# A minibinder against a Planococcus BsuPI domain protein

A tyrosine, with its broad aromatic ring, sat on a strand of the target site, with nonpolar side chains nearby and loops rich in polar residues around it. The target was the intracellular proteinase inhibitor BsuPI domain-containing protein from Planococcus, possibly a single domain of it.

Target sequence: MRTKSLKAFSILVFLLLTLWGCTDKSSSTNYNDLNSSDQKGDFKVEVFSKDNDKKSIYATLTYIGEEEEVSILHGGDEALYFLIFKNEELLNPGSRTDQGTKAILKQNEPLIINLDKSYQDLLKSGDYQIVAIADMSYDTPESTQYRIPVSTNFSIN

The binder was a 65-residue miniprotein with one helix and three strands.

Starting sequence: MKELSKEFIGEAKTKKELEKLLKKAEKREEELRKEAKKKGIQIVFIFAAFKDGKLQFYSLVYEKD

The predicted pose of the binder on its target:
């Protein structure tokens, strides 16, 4: 008969791992490589960019909770999307709309989006604000919607 | 999942307009959640779309199986 030690050990190990995972660094990186992040509930969003390199722009959405995976409901193609502003005006090209879609996020496995070519082609010389937004909920009736905007400035000469 | 309703909330092109739109969407979400609470099986979701250089917000109400 196996015993009790498994419960106590599991709890202790998770606490130690949680302590190490909490210290994400405001790694005060170069302002031109500025990473911005925010977390609401069990979801973390990060956005990355490097000035003068429009191909460097990407964002991540990560489930960092305690389950091995979670089911989410979102609109559009992905739960994470970009908004591009110049002079306080939205520049986003094209159109998209969709019904609710389900997706699975595995624990600590990021969903990654890059700024696609149609968006990159809008970035001429100038200063922009790039906003990455995660916009989803758990797929349950009592779940709250999470909307996690994270923005970074981006300049191109 | 069964879609019960889809409603256009509004659209915005500027940050200032987006701030107003977000408040409107938040108010509408709260109203819909109050209605859904009685059933306990409805999911309320506000989502964004893009059209013609404008951000649009819609509400969706689903019924979970």
């Amino acid at each position: 008969m196996r015993t009790k030690s498994l419960k106590a050990f599991s709890i202790l190990v998770f606490l130690l791992l949680t302590l190490w995972g909490c210290t994400d660094k405001s790694s005060s990186t170069n302002y031109n490589d500025l990473n911005s992040s925010d977390q609401k509930g069990d979801f973390k969003v990060e956005v990355f960019s490097k000035d003068n390199d429009k191909k460097s722009i990407y964002a991540t959405l990560t489930y960092i909770g305690e389950e091995e995976e979670v089911s989410i409901l979102h609109g559009g193609d992905e739960a994470l999307y970009f908004l591009i502003f110049k002079n306080e005006e939205l520049l986003n090209p094209g159109s998209r709309t969709d019904q609710g879609t389900k997706a699975i996020l595995k624990q600590n496995e990021p969903l990654i989006i890059n700024l696609d070519k149609s968006y990159q082609d809008l970035l001429k010389s100038g200063d922009y604000q790039i906003v990455a937004i995660a916009d989803m909920s758990y797929d349950t009736p009592e779940s709250t919607q999470y909307r996690i905007p994270v923005s970074t400035n981006f300049s191109i000469n | 999942m069964k879609e019960l309703s889809k409603e256009f909330i509004g659209e915005a092109k500027t940050k200032k307009e987006l701030e107003k739109l977000l408040k409107k969407a938040e108010k509408r979400e709260e109203e819909l959640r109050k209605e859904a609470k009685k059933k306990g099986i409805q999911i309320v979701f506000i989502f964004a779309a893009f059209k013609d250089g404008k951000l649009q917000f819609y509400s969706l109400v689903y019924e979970k199986d």

Every structure here, and every gain, loss or tie in binding, was a computational estimate rather than a measurement. Each variant was built on the baseline, the best design up to that point, and compared with it.

## Around the target's Leu83 and Phe85

The first variant changed leucine 18 to arginine. On the binder's helix, Leu18 had only grazed the target's Leu83 and Phe85. The predicted outcome for binding was a steep decline. The variant had no reliable docked position, so its contacts could not be read, but a charged group was probably a poor match for those nonpolar side chains.

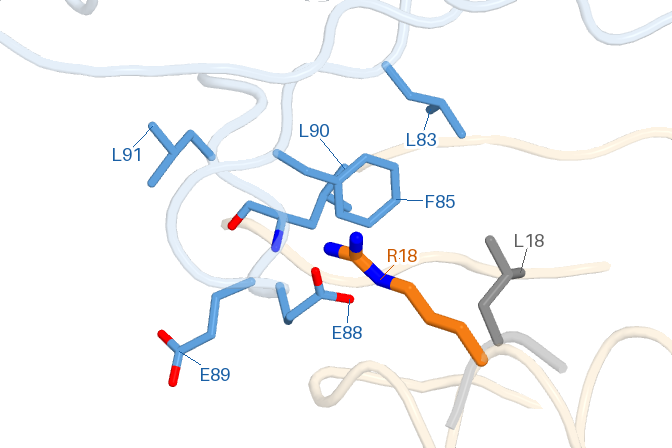
Leucine 18 to arginine, laid onto the baseline pose near the target's Leu83 and Phe85, with the old side chain gray, the new one orange and target residues blue. Throughout, dashed lines are the polar contacts of just the one model drawn; the text follows the consensus of the predictions, so the two can differ.

Next came alanine 12 to methionine, on the binder's first strand, where the alanine had brushed the target's Leu90. The modelled complex formed about as readily as before. Met12 reached the target's Phe85, but small gains and losses elsewhere may have cancelled out. The baseline stayed.

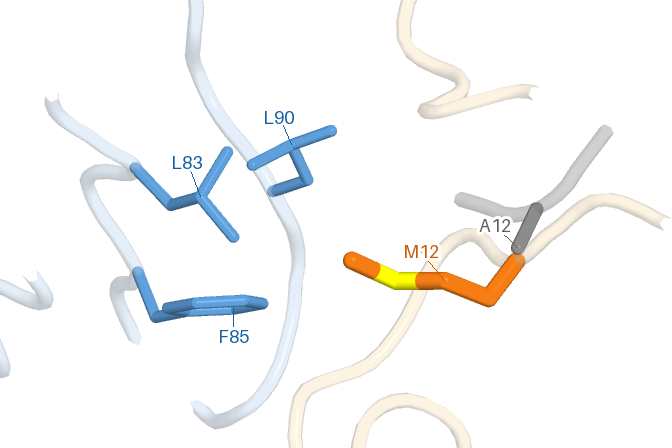
Alanine 12 to methionine, with the target's Leu83, Phe85 and Leu90.

Another variant changed leucine 18 to aspartate, again replacing the light contact with the target's Leu83 and Phe85. The predicted effect was much weaker binding. Once more, the binder could not be placed with confidence. That both charges fared badly suggested a cost of putting charge against a nonpolar patch, whatever its sign.

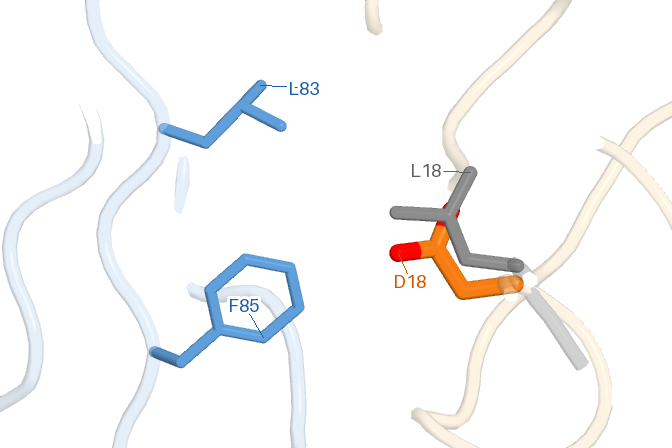
Leucine 18 to aspartate, laid onto the baseline pose beside the target's Leu83 and Phe85.

## The binder's strands and their surroundings

The mutation alanine 49 to phenylalanine fell on the binder's second strand, in faint contact with the target's Arg96 and Thr97. Predicted affinity stayed roughly flat. The ring lay against the target's Tyr81, Leu83 and Arg96, while the binder's Ile43 and Phe45 gave up some contacts, perhaps offsetting the gain.

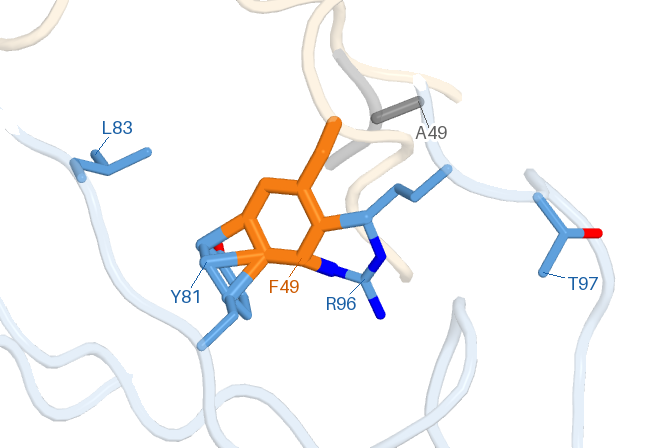
Alanine 49 to phenylalanine, with the target's Tyr81, Leu83, Arg96 and Thr97.

Glutamate 29 to serine was paired with tyrosine 58 to phenylalanine. Glu29, on the helix, had skimmed the target's Gln145, and Tyr58, on the third strand, had no lasting partner. The variant brought no real gain or loss in the prediction. Ser29 made no consistent contact, and Phe58 rested on the target's Asp98. A salt bridge formed between the binder's Glu26 and the target's Arg147, while one between the binder's Lys15 and the target's Glu88 disappeared, possibly an even trade.

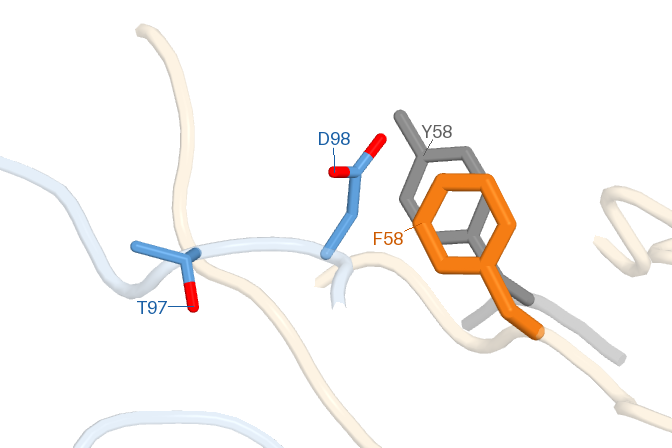
Tyrosine 58 to phenylalanine, with the target's Thr97 and Asp98.

At the binder's N-terminus, methionine 1 to valine replaced a side chain lying against the target's Leu73 and Lys102. The calculation suggested poorer binding. Val1 kept only a glancing contact with Lys102, and the binder's Lys15 lost its salt bridge. The short, branched valine probably lacked the reach of methionine.

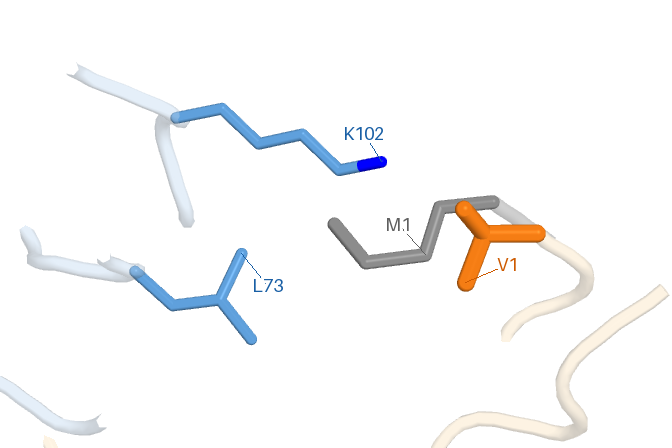
Methionine 1 to valine, with the target's Leu73 and Lys102.

The next change was lysine 51 to arginine, on the second strand, where the lysine had just reached the target's Gly94. The expected outcome was essentially no change in binding. Arg51 found no regular partner, as might be expected of a like-for-like swap at the rim of an interface.

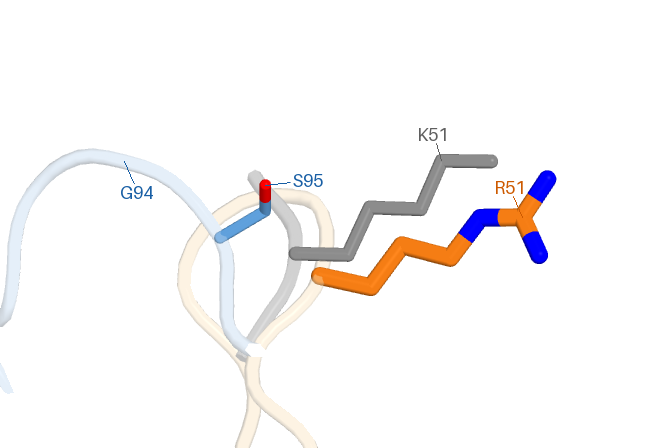
Lysine 51 to arginine, with the target's Gly94 and Ser95.

## Beside the target's Glu88 loop

Leucine 55 to arginine altered a third-strand residue that had rested on the target's Leu83. The modelled complex formed far less readily. Arg55 made a salt bridge with the target's Glu89, and both packed against Leu90 and hydrogen-bonded to its backbone. However, the whole binder shifted: its Lys15 lost a backbone hydrogen bond to the target's Glu88, and its Glu3 came near the like-charged target Asp98. The new polar contacts apparently could not repay the loss of the original fit.

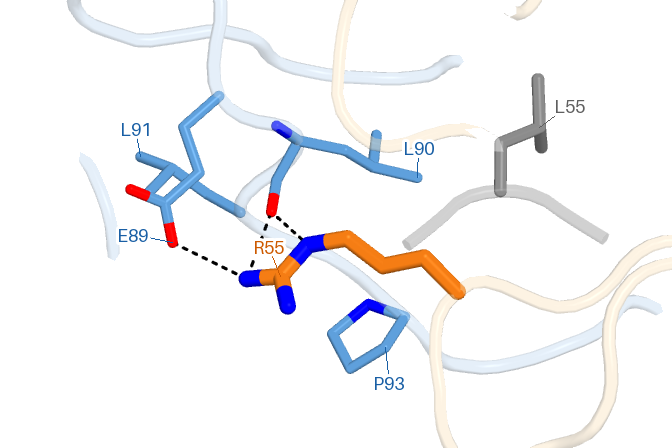
Leucine 55 to arginine, with the old binder laid onto the new pose beside the target's Glu89, Leu90, Leu91 and Pro93.

Lysine 15 to leucine came together with isoleucine 41 to proline. The helix residue Lys15 had touched the target's Phe85, hydrogen-bonded to Gln129, and held Glu88 by both a salt bridge and a backbone hydrogen bond. Ile41, in a loop, had grazed the target's Pro141. Binding was predicted to be neither stronger nor weaker. Leu15 lay against all three partners and kept the backbone bond, and Pro41 settled on the target's Pro141. The binder's Leu18 packed more closely, but its Phe50 lost a backbone bond to the target's Arg96, so the effects may have balanced. The starting design remained the baseline.

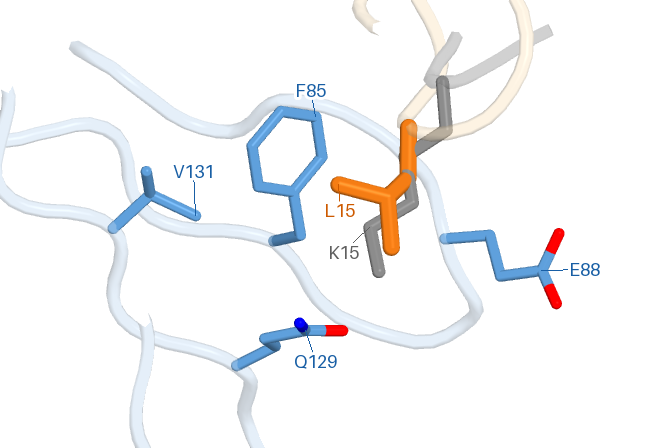
Lysine 15 to leucine, with the target's Phe85, Glu88, Gln129 and Val131.

## The target's Leu73 strand and the flanking contacts

Phenylalanine 45 to alanine removed a second-strand ring that had touched the target's Leu73, His74, Asp135, Met136, Ser137 and Gln145. Predicted affinity went up, and this variant became the baseline. Ala45 itself hardly met the target, but the binder's Phe47 left the target's Asp98 and gained Leu73, His74 and Gly100. The ring at 45 had perhaps kept its neighbour from a better seat, so its many contacts had overstated its value.

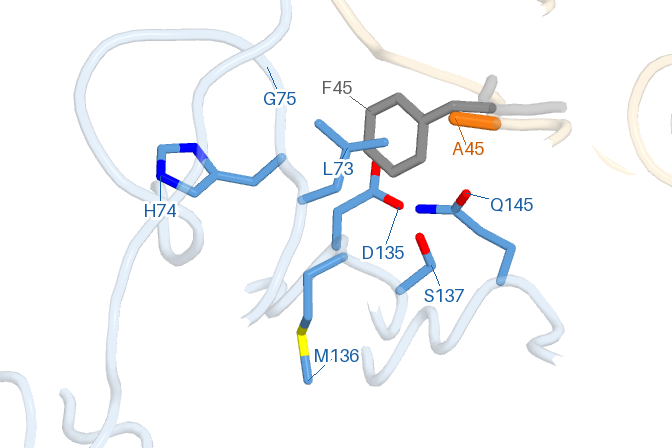
Phenylalanine 45 to alanine, with the target's Leu73, His74, Gly75, Asp135, Met136, Ser137 and Gln145.

Lysine 15 to leucine was then combined with lysine 64 to alanine. Lys15 still held the target's Phe85, Glu88 and Gln129, and Lys64, near the binder's C-terminus, leaned on the target's Pro141. The variant was predicted to bind better, and both mutations were carried forward. Leu15 traded its side-chain polar bonds for packing, Ala64 still met Pro141, and the binder's Leu18 closed onto the target's Leu83 and Phe85. Tighter nonpolar packing may have helped, but neither mutation was tested alone.

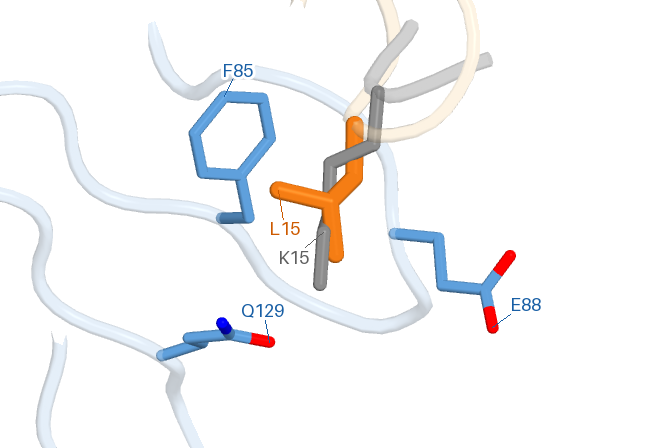
Lysine 15 to leucine, with the target's Phe85, Glu88 and Gln129.

Phenylalanine 47 to leucine replaced the second-strand ring lying over the target's His74, Gly75, Gln99 and Gly100. The modelling pointed to poorer binding. Leu47 no longer reached Gly100, and the binder's Leu18 lost the target's Leu83. Glycines leave the backbone exposed, and a flat ring probably covered that surface better.

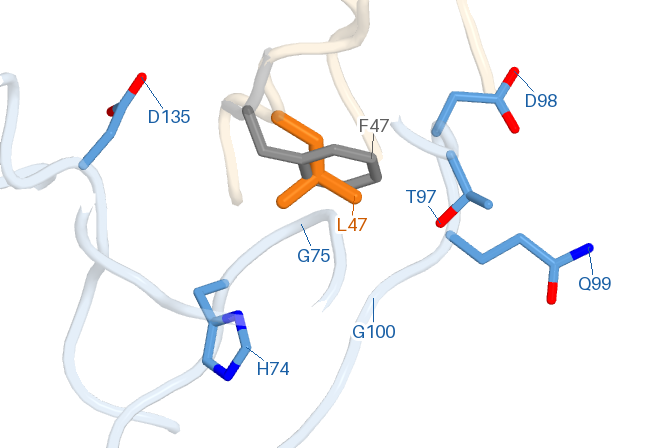
Phenylalanine 47 to leucine, with the target's His74, Gly75, Gln99, Gly100 and nearby residues.

## Across the helix and sheet

On the helix, leucine 22 to methionine changed a residue resting on the target's Arg147. The predicted outcome was an improvement, and the mutation joined the baseline. Met22 kept Arg147 and added the target's Pro149, while the binder's Ile46 gained packing on the target's Gln145. The longer, flexible side chain seemed to span a gap that leucine had left.

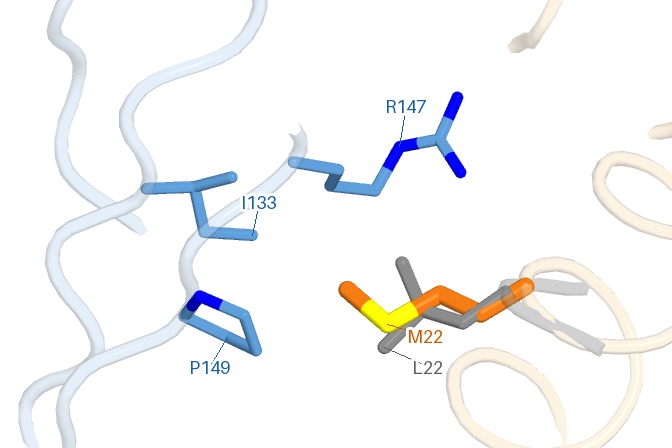
Leucine 22 to methionine, with the target's Ile133, Arg147 and Pro149.

Phenylalanine 47 to leucine was also tried with alanine 49 to isoleucine. In this baseline, Phe47 covered the target's Leu73, His74, Gly75, Gln99 and Gly100, and Ala49 touched the target's Asp98. The modelled complex formed less readily. Leu47 moved to the target's Gly75, Thr97 and Asp98, Ile49 made only light contacts, and the polar bonds from the binder's helix rearranged. The decline fitted the earlier loss of this ring, although isoleucine's share could not be separated.

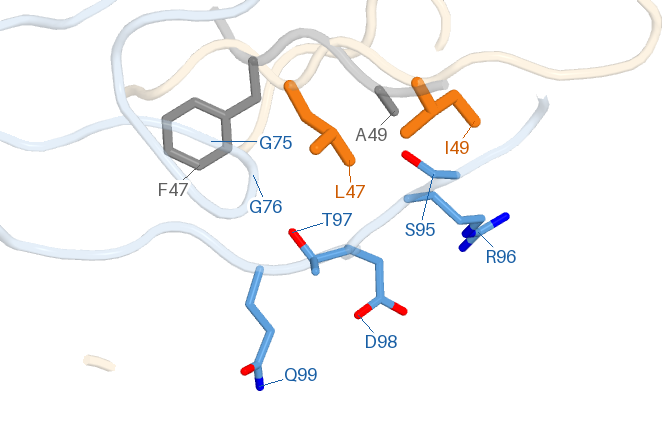
Phenylalanine 47 to leucine and alanine 49 to isoleucine, with the target's Gly75, Gly76 and Ser95 through Gln99.

Tyrosine 62 to asparagine replaced a third-strand ring set against the target's Leu73. Binding was expected to become much weaker. Asn62 made no lasting contact, and the binder's Met1 also lost Leu73. The tyrosine had probably both covered that leucine and supported the packing around it, which a small polar side chain could not do.

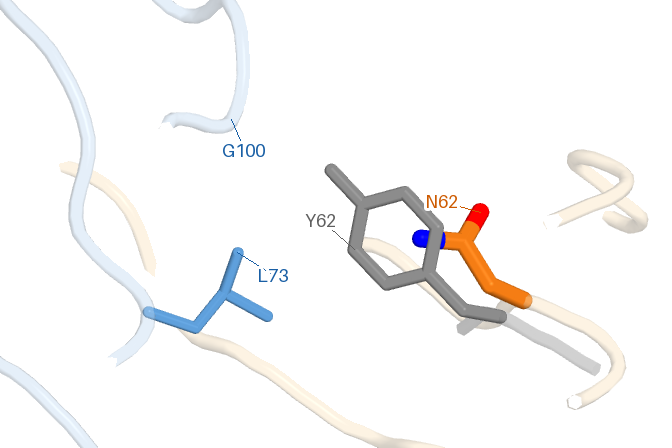
Tyrosine 62 to asparagine, with the target's Leu73 and Gly100.

Leucine 18 to tyrosine was paired with lysine 54 to glutamate. Leu18 now sat firmly on the target's Leu83 and Phe85, while Lys54, on the third strand, grazed the target's Leu90. Predicted affinity fell sharply. Tyr18 kept both partners, Glu54 had none, and the binder's Glu29 and Ile46 lost contacts with the target's Thr144 and Gln145. The contacts did not explain so large a drop. The bulky ring or the reversed charge could have been responsible.

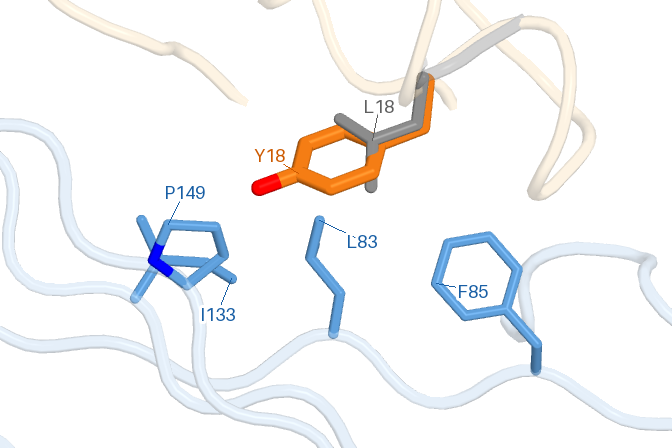
Leucine 18 to tyrosine, with the target's Leu83, Phe85, Ile133 and Pro149.

## The resulting interface

The best design carried lysine 15 to leucine, leucine 22 to methionine, phenylalanine 45 to alanine and lysine 64 to alanine. It was predicted to bind far better than the start, with a confidently modelled interface.

Final sequence: MKELSKEFIGEAKTLKELEKLMKKAEKREEELRKEAKKKGIQIVAIFAAFKDGKLQFYSLVYEAD

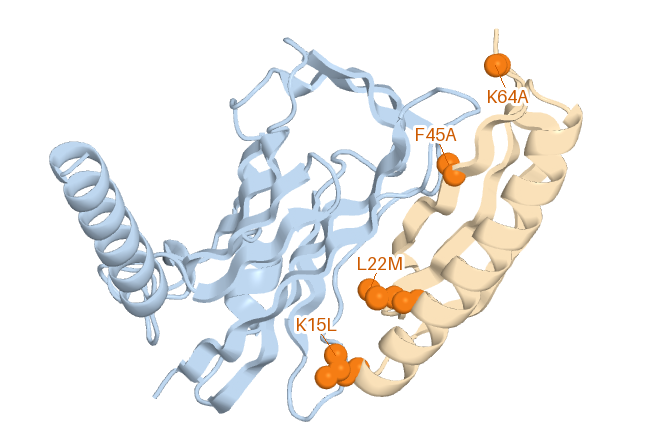
The whole final complex, with the target pale blue, the binder pale orange and the side chains that differ from the start as orange spheres.

## What this target wanted from a binder

The predictions favored nonpolar cover in two regions. Around the target's Leu73 and Gly100, that meant aromatic rings at binder positions 47 and 62, a long methionine at 1 and a small alanine at 45. Over the target's Leu83 and Phe85, it meant leucine at binder position 18. Leucine also did better than arginine at 55, and served at 15 when paired with alanine at 64. On the flank, methionine at 22 bridged the target's Arg147 and Pro149.

Backbone hydrogen bonds tied the binder's Lys13, Leu15 and Phe50 to the target's Leu90, Glu88 and Arg96, respectively. Phe50 also lay against the target's Tyr81, although it was never varied.

The changes to avoid, by these predictions, were charge at binder positions 18 or 55, smaller side chains at 1, 47 or 62, and tyrosine at 18 combined with glutamate at 54. Well-fitted nonpolar packing appeared to matter more than added salt bridges.